Variants of a minibinder against holo-[acyl-carrier-protein] synthase

The starting design was a 71-residue helical minibinder that sat mainly through its third and fourth helices on holo-[acyl-carrier-protein] synthase from Ehrlichia ruminantium. All structures and outcomes here are predictions, with no binding measurements behind them.

Target sequence: MIVGIGIDIVYIPRILNLWKKFGNKFLKKVFSQEEIKDSNKYTSCEGKARHFAKRFAAKEAYVKALGTGFGKSIKMSDITTYNTLYGKPQITVKKSNIDYKAELSLSDDTDYAIAFIILHKES

Starting design: NEEFDKLLDIVRAVSKEGGVDEDAVERLEKAIRRIAEDGLEVDYALDAAYAFFSDISPRLFDQFMEALLSQ

This is the structural model for those sequences.
């Protein structure tokens, strides 16, 4: 049973600009330690910015799919996107008390990253 | 406490400059005070503010982030 959907589009230079201006202060506020560590496989600023922009979009899409508003916040840094061995993106949420499964799809083209989330409950 | 008061000041300043609906800002402020009264970490109030400004526009989210990190 689908309980929510979320989509988000991120202009990648936004993320690059925040990162260039604030460095690790920005990264630690928004991204999990695993996501920051995973960025080290990219050698260029553009590659790292694309990596972070996709993960930012995933966090936004996840929050939209929950539809919780201001009440029960989930820390952005508690939401982790990672790739399986076969390159499939997946998402996990630390300290979530919600028994939902999340399906994630990511794409990017030119200067934009997009993430789509379906939250579902196994019946 | 002092961390929550600073956050509320930033929320108000960014919202005023962005012309954000006053009733919407008041609801966020109440949510932030609720988080403080419940004894939760300021990080939860911070993430509530992130969601609030991100839902309005990417520009307001970036302004909030800049104000927060310029401390």
């Amino acid at each position: 049973m689908i309980v929510g959907i979320g989509i988000d589009i991120v202009y990648i230079p936004r993320i690059l600009n925040l990162w260039k201006k604030f460095g690790n202060k920005f990264l630690k506020k928004v991204f999990s330690q695993e996501e920051i560590k995973d960025s080290n496989k990219y050698t260029s600023c553009e590659g790292k910015a694309r990596h972070f922009a996709k993960r930012f979009a995933a966090k936004e899409a996840y929050v939209k799919a929950l539809g919780t508003g201001f009440g029960k916040s989930i820390k952005m840094s508690d939401i982790t996107t990672y790739n399986t061995l076969y390159g499939k993106p997946q998402i996990t949420v630390k300290k979530s008390n919600i028994d939902y499964k999340a399906e994630l799809s990511l794409s990017d083209d030119t200067d934009y990253a997009i993430a789509f989330i379906i939250l579902h409950k196994e019946s | 406490n002092e961390e929550f008061d600073k956050l509320l000041d930033i929320v108000r300043a960014v919202s005023k400059e962005g012309g954000v609906d006053e009733d919407a800002v008041e609801r966020l402020e109440k949510a932030i005070r609720r988080i403080a009264e419940d004894g939760l970490e300021v990080d939860y109030a911070l993430d509530a503010a992130y969601a609030f400004f991100s839902d309005i526009s990417p520009r307001l989210f970036d302004q909030f982030m800049e104000a927060l990190l310029s401390q």

Binder helix 3 lay along the target loop bearing F70, S73 and K75 and also reached target K29, E60 and M76. Helix 4 covered target L18, F22, F26 and F56, with salt bridges to target R14 and K21. Each candidate was a change to the current lead, meaning the best binder so far, initially the starting design.

The first candidate, L69Y, replaced a helix 4 leucine that nestled among target F22, K25, F26 and K29, its backbone hydrogen-bonded to K25. It ranked worse. No reliable pose emerged, so the idea that this recess suited leucine better than a larger, hydroxyl-bearing ring remained an inference.

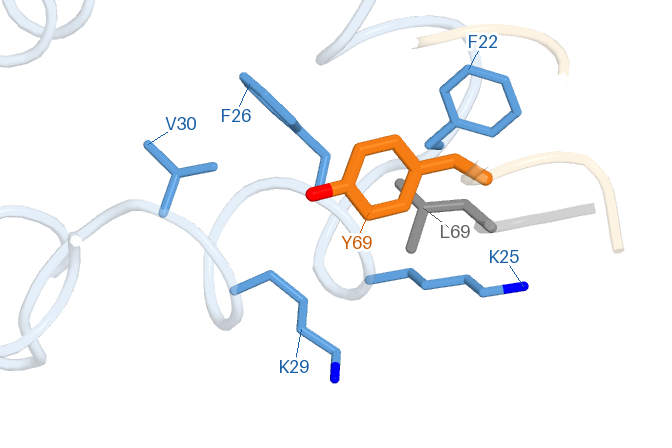
L69Y near target F22, K25, F26 and K29, with the old side chain gray, the new one orange and target residues blue. The close-ups each come from a single predicted structure, whose polar contacts are dashed; the text follows the consensus of the predictions, so the two can differ.

D47N altered a helix 3 aspartate that rested against target K75 and hydrogen-bonded to the backbone of target M76. The candidate ranked about the same and was not kept. The asparagine still touched K75 but bonded to the backbone of target I74, so one polar contact may have compensated for another.

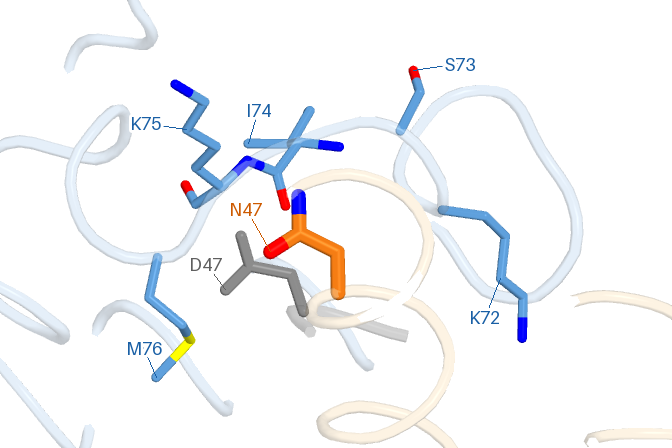
D47N beside target I74, K75 and M76.

F52Y added a hydroxyl to a helix 3 ring in contact with target F70. The calculation showed no real preference, and phenylalanine stayed. The tyrosine had no persistent target contact, suggesting that this particular contact with F70 contributed little.

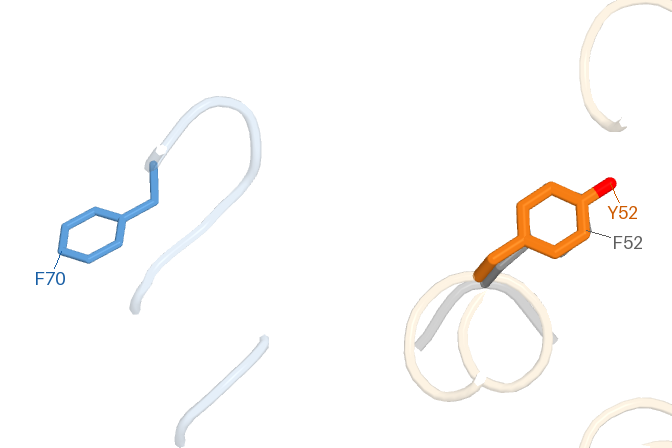
F52Y with target F70.

D43N neutralized a helix 3 aspartate that lay against target K75 and formed a salt bridge with it. This candidate underperformed in silico and could not be placed with confidence. An amide preserves the size of aspartate without its charge, so lost attraction to the lysine was a plausible cause.

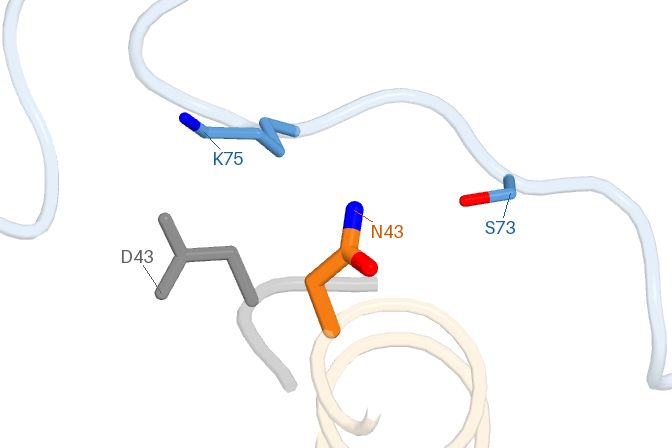
D43N near target S73 and K75.

In helix 4, M65V replaced a methionine that reached target L18 and F26. The change was disfavored by the calculation, and its pose was uncertain. Valine is shorter, branched near the backbone and less suited to helices, so it probably filled this hydrophobic patch less well.

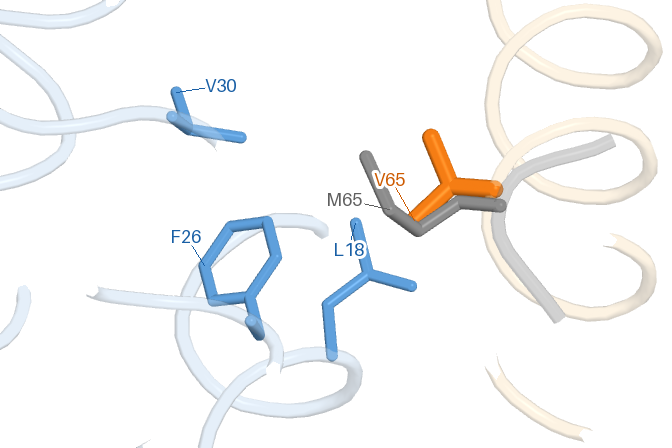
M65V facing target L18, F26 and V30.

D43Y put an aromatic ring in place of the aspartate paired with target K75. It ranked far worse, with no dependable pose. Both replacements at this position removed the charge, and the larger penalty here may have reflected the added difficulty of accommodating a bulky ring.

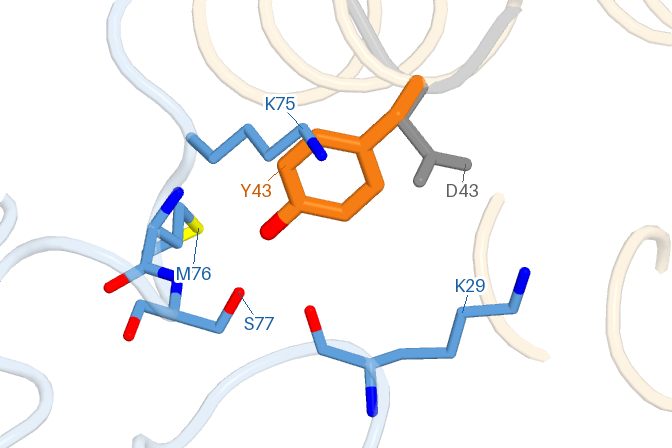
D43Y laid onto the earlier design's pose, with target K29, K75, M76 and S77.

A51W enlarged a helix 3 alanine that had no consistent contact with the target. The candidate outperformed the starting design in silico and became the current lead. The tryptophan lay among target K59, E60, V63, F70, M76 and I79 and hydrogen-bonded to the backbone of target I74. The indole apparently filled a vacant, largely hydrophobic pocket while satisfying its own polar group, outweighing the loss of the salt bridge between binder D43 and target K75.

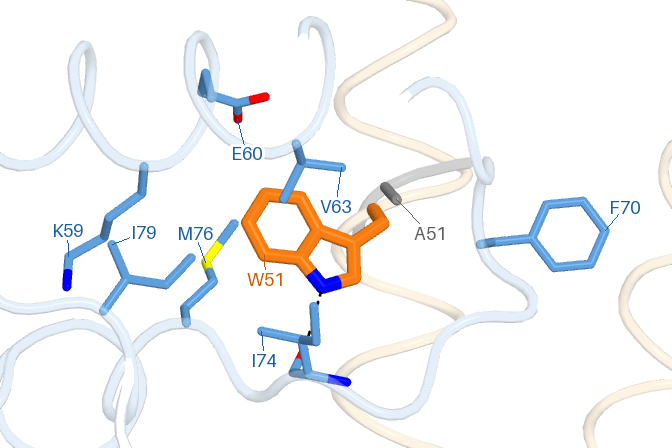
A51W among target K59, E60, V63, F70, I74, M76 and I79.

On that background, F61Y modified a helix 4 phenylalanine lying against target F56 and M76. It ranked worse. The tyrosine kept both neighbors, but binder A31 lost target F70, binder W51 lost target K59, and binder D47 lost its hydrogen bond to target M76. Making room for a hydroxyl in nonpolar surroundings may have shifted the binder.

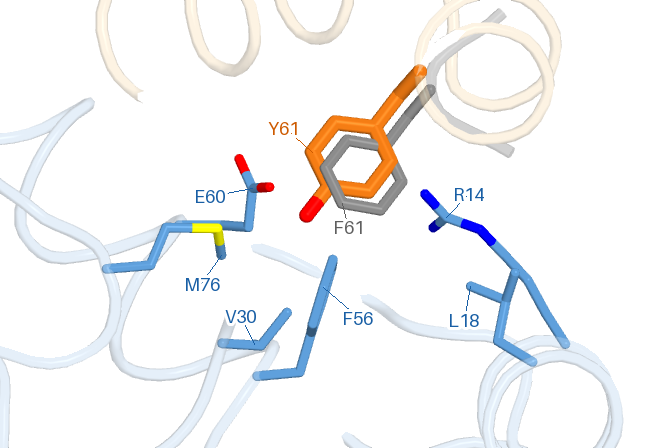
F61Y near target F56, E60 and M76.

L46E introduced an acid on helix 3 where leucine only grazed target K29. The calculation strongly favored it, and it joined W51 in the current lead. The glutamate formed a salt bridge with K29, as did binder D47, which also settled against target M76, while binder Y50 gained contact with K29. Exchanging an underused hydrophobic group for a complementary charge probably drew this stretch of helix onto the lysine.

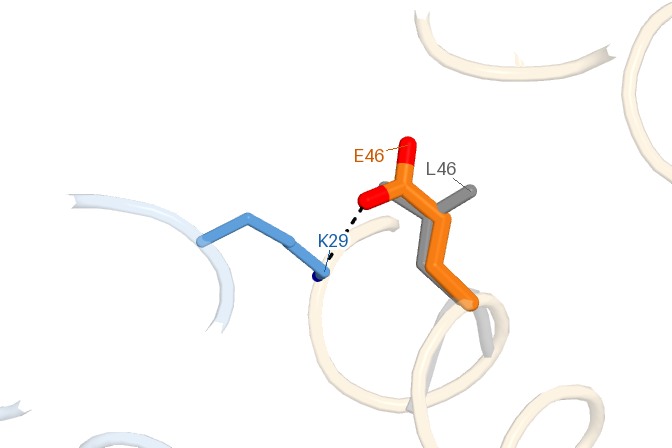
L46E with target K29.

Y44D placed an acid on the same helix, replacing a tyrosine that leaned on target K75. The candidate underperformed in silico. The aspartate scarcely reached K75, and binder D47 lost its hold on target M76, although binder D43 gained a salt bridge to target K29. Extra charge seemingly could not replace the ring's packing along the lysine.

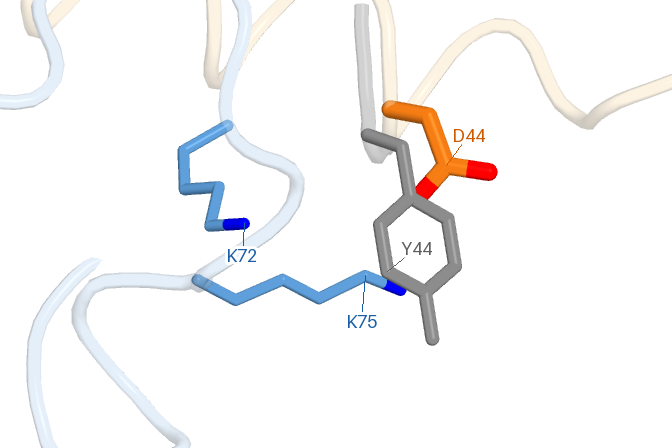
Y44D near target K72 and K75.

Y50W exchanged a helix 3 tyrosine touching target K29 and M76 for tryptophan. It was disfavored by the calculation. The new ring retained M76 but lost K29, suggesting that a broader, rigid side chain fitted poorly between them.

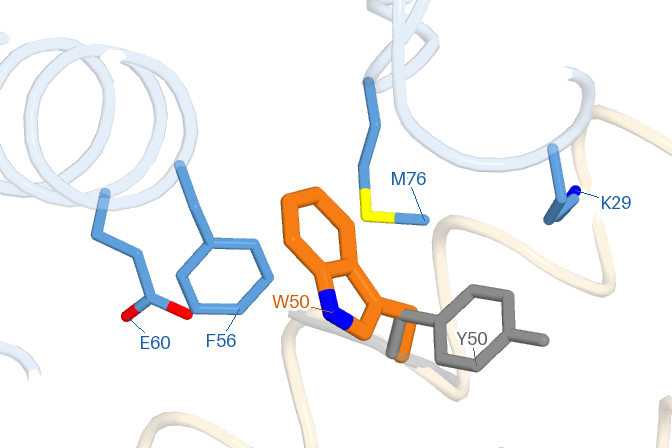
Y50W with target K29, F56, E60 and M76.

E41Y replaced a loop glutamate that had paired with target K75 in the starting design but had no lasting target contact in the current lead. The candidate ranked worse. The tyrosine also found no partner, and binder D47 lost its packing against target M76. These contacts did not clearly explain the result, though longer-range attraction to the lysine-rich surface may have mattered.

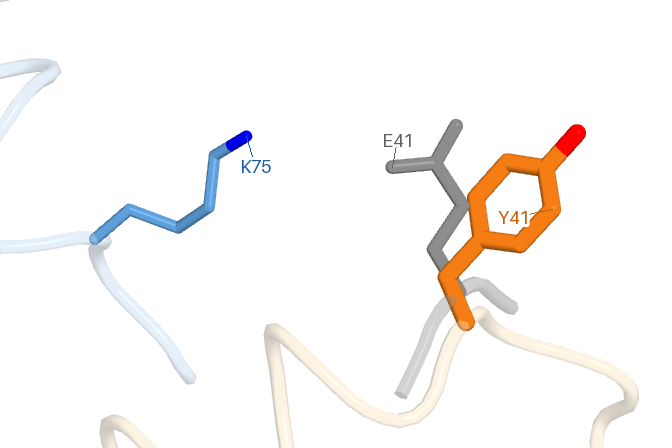
E41Y with target K75.

E66D shortened a helix 4 glutamate that touched target F22 and was salt-bridged to target K21. The ranking was essentially unchanged, and glutamate was retained. Aspartate preserved both the salt bridge and the F22 contact, so either length appeared adequate.

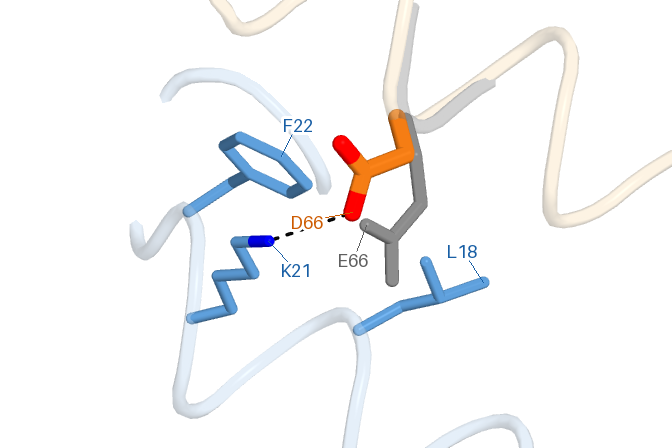
E66D beside target L18, K21 and F22.

In helix 2, L28W enlarged a leucine resting on target F70. This change underperformed in silico. The tryptophan made no sustained target contact, and binder A31 and W51 both parted from F70. The larger ring probably disturbed the group of side chains gathered around that phenylalanine.

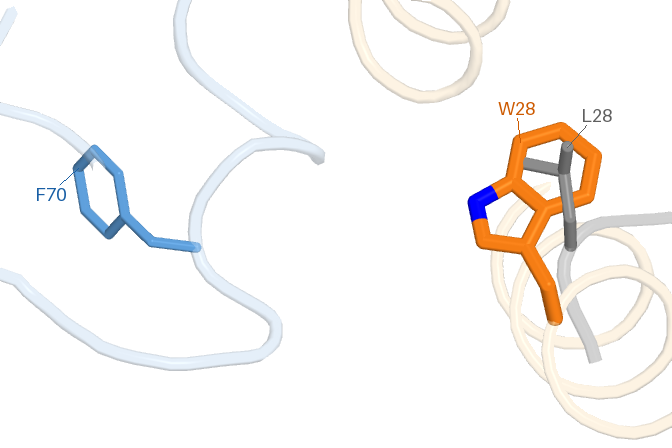
L28W with target F70.

Y50M substituted methionine for the tyrosine lying against target K29 and M76. It ranked better and was carried forward with E46 and W51. Methionine kept both partners and binder E46 gained packing against K29, although binder D47 and D62 lost packing against target M76 and R14, respectively. Taken with Y50W, this suggested that a slim, flexible chain suited the space better than an aromatic ring.

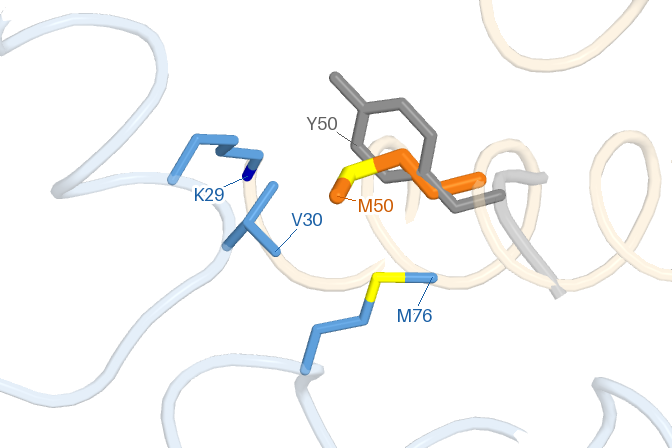
Y50M near target K29, V30 and M76.

E66V removed the charge from the helix 4 glutamate that paired with target K21 and touched target F22. The candidate was roughly level with the current lead and was not adopted. Valine kept only the F22 contact, implying that the salt bridge added little to predicted binding.

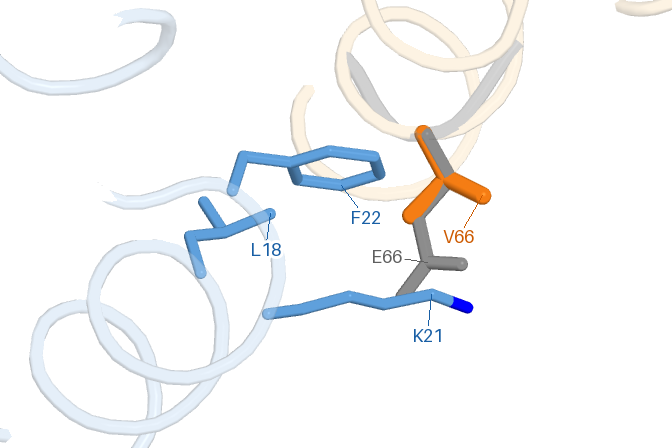
E66V beside target L18, K21 and F22.

A48V added bulk to a helix 3 alanine that just brushed target F70. It too ranked about the same, and alanine remained. Valine touched target G71 and the backbone of binder Q71 hydrogen-bonded to target K25, while binder Y44 lost contact with target S73. These gains and losses may have cancelled.

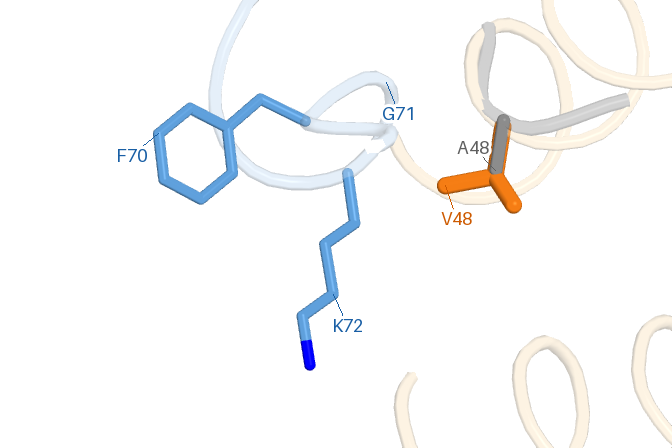
A48V near target F70, G71 and K72.

The best design overall was L46E+Y50M+A51W, which ranked far better than the starting design and had a confidently predicted interface.

Final design: NEEFDKLLDIVRAVSKEGGVDEDAVERLEKAIRRIAEDGLEVDYAEDAAMWFFSDISPRLFDQFMEALLSQ

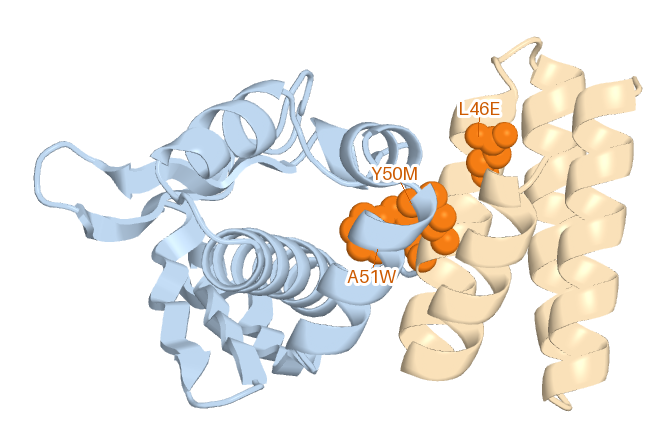
The final complex, with the target pale blue, the binder pale orange and the side chains of L46E+Y50M+A51W as orange spheres.

Against this target, the predictions favored a binder with tryptophan at 51 in the pocket lined by target V63, F70, M76 and I79, glutamate at 46 facing target K29, and flexible methionine at 50 between target K29 and M76. They also favored keeping acids at binder 41 and 43 and tyrosine at 44 against target K75. On helix 4, binder F61, M65 and L69 supplied the preferred nonpolar cover for target L18, F22, F26 and F56, while L28 on helix 2 suited target F70.

Binder positions 47, 48, 52 and 66 tolerated the changes tried without benefiting from them. The predictions argued against tryptophan at 28 or 50, tyrosine at 41, 43, 61 or 69, asparagine at 43, aspartate at 44 and valine at 65. Added bulk was favored where a pocket stood empty, and added negative charge where it could reach a lysine without sacrificing useful packing.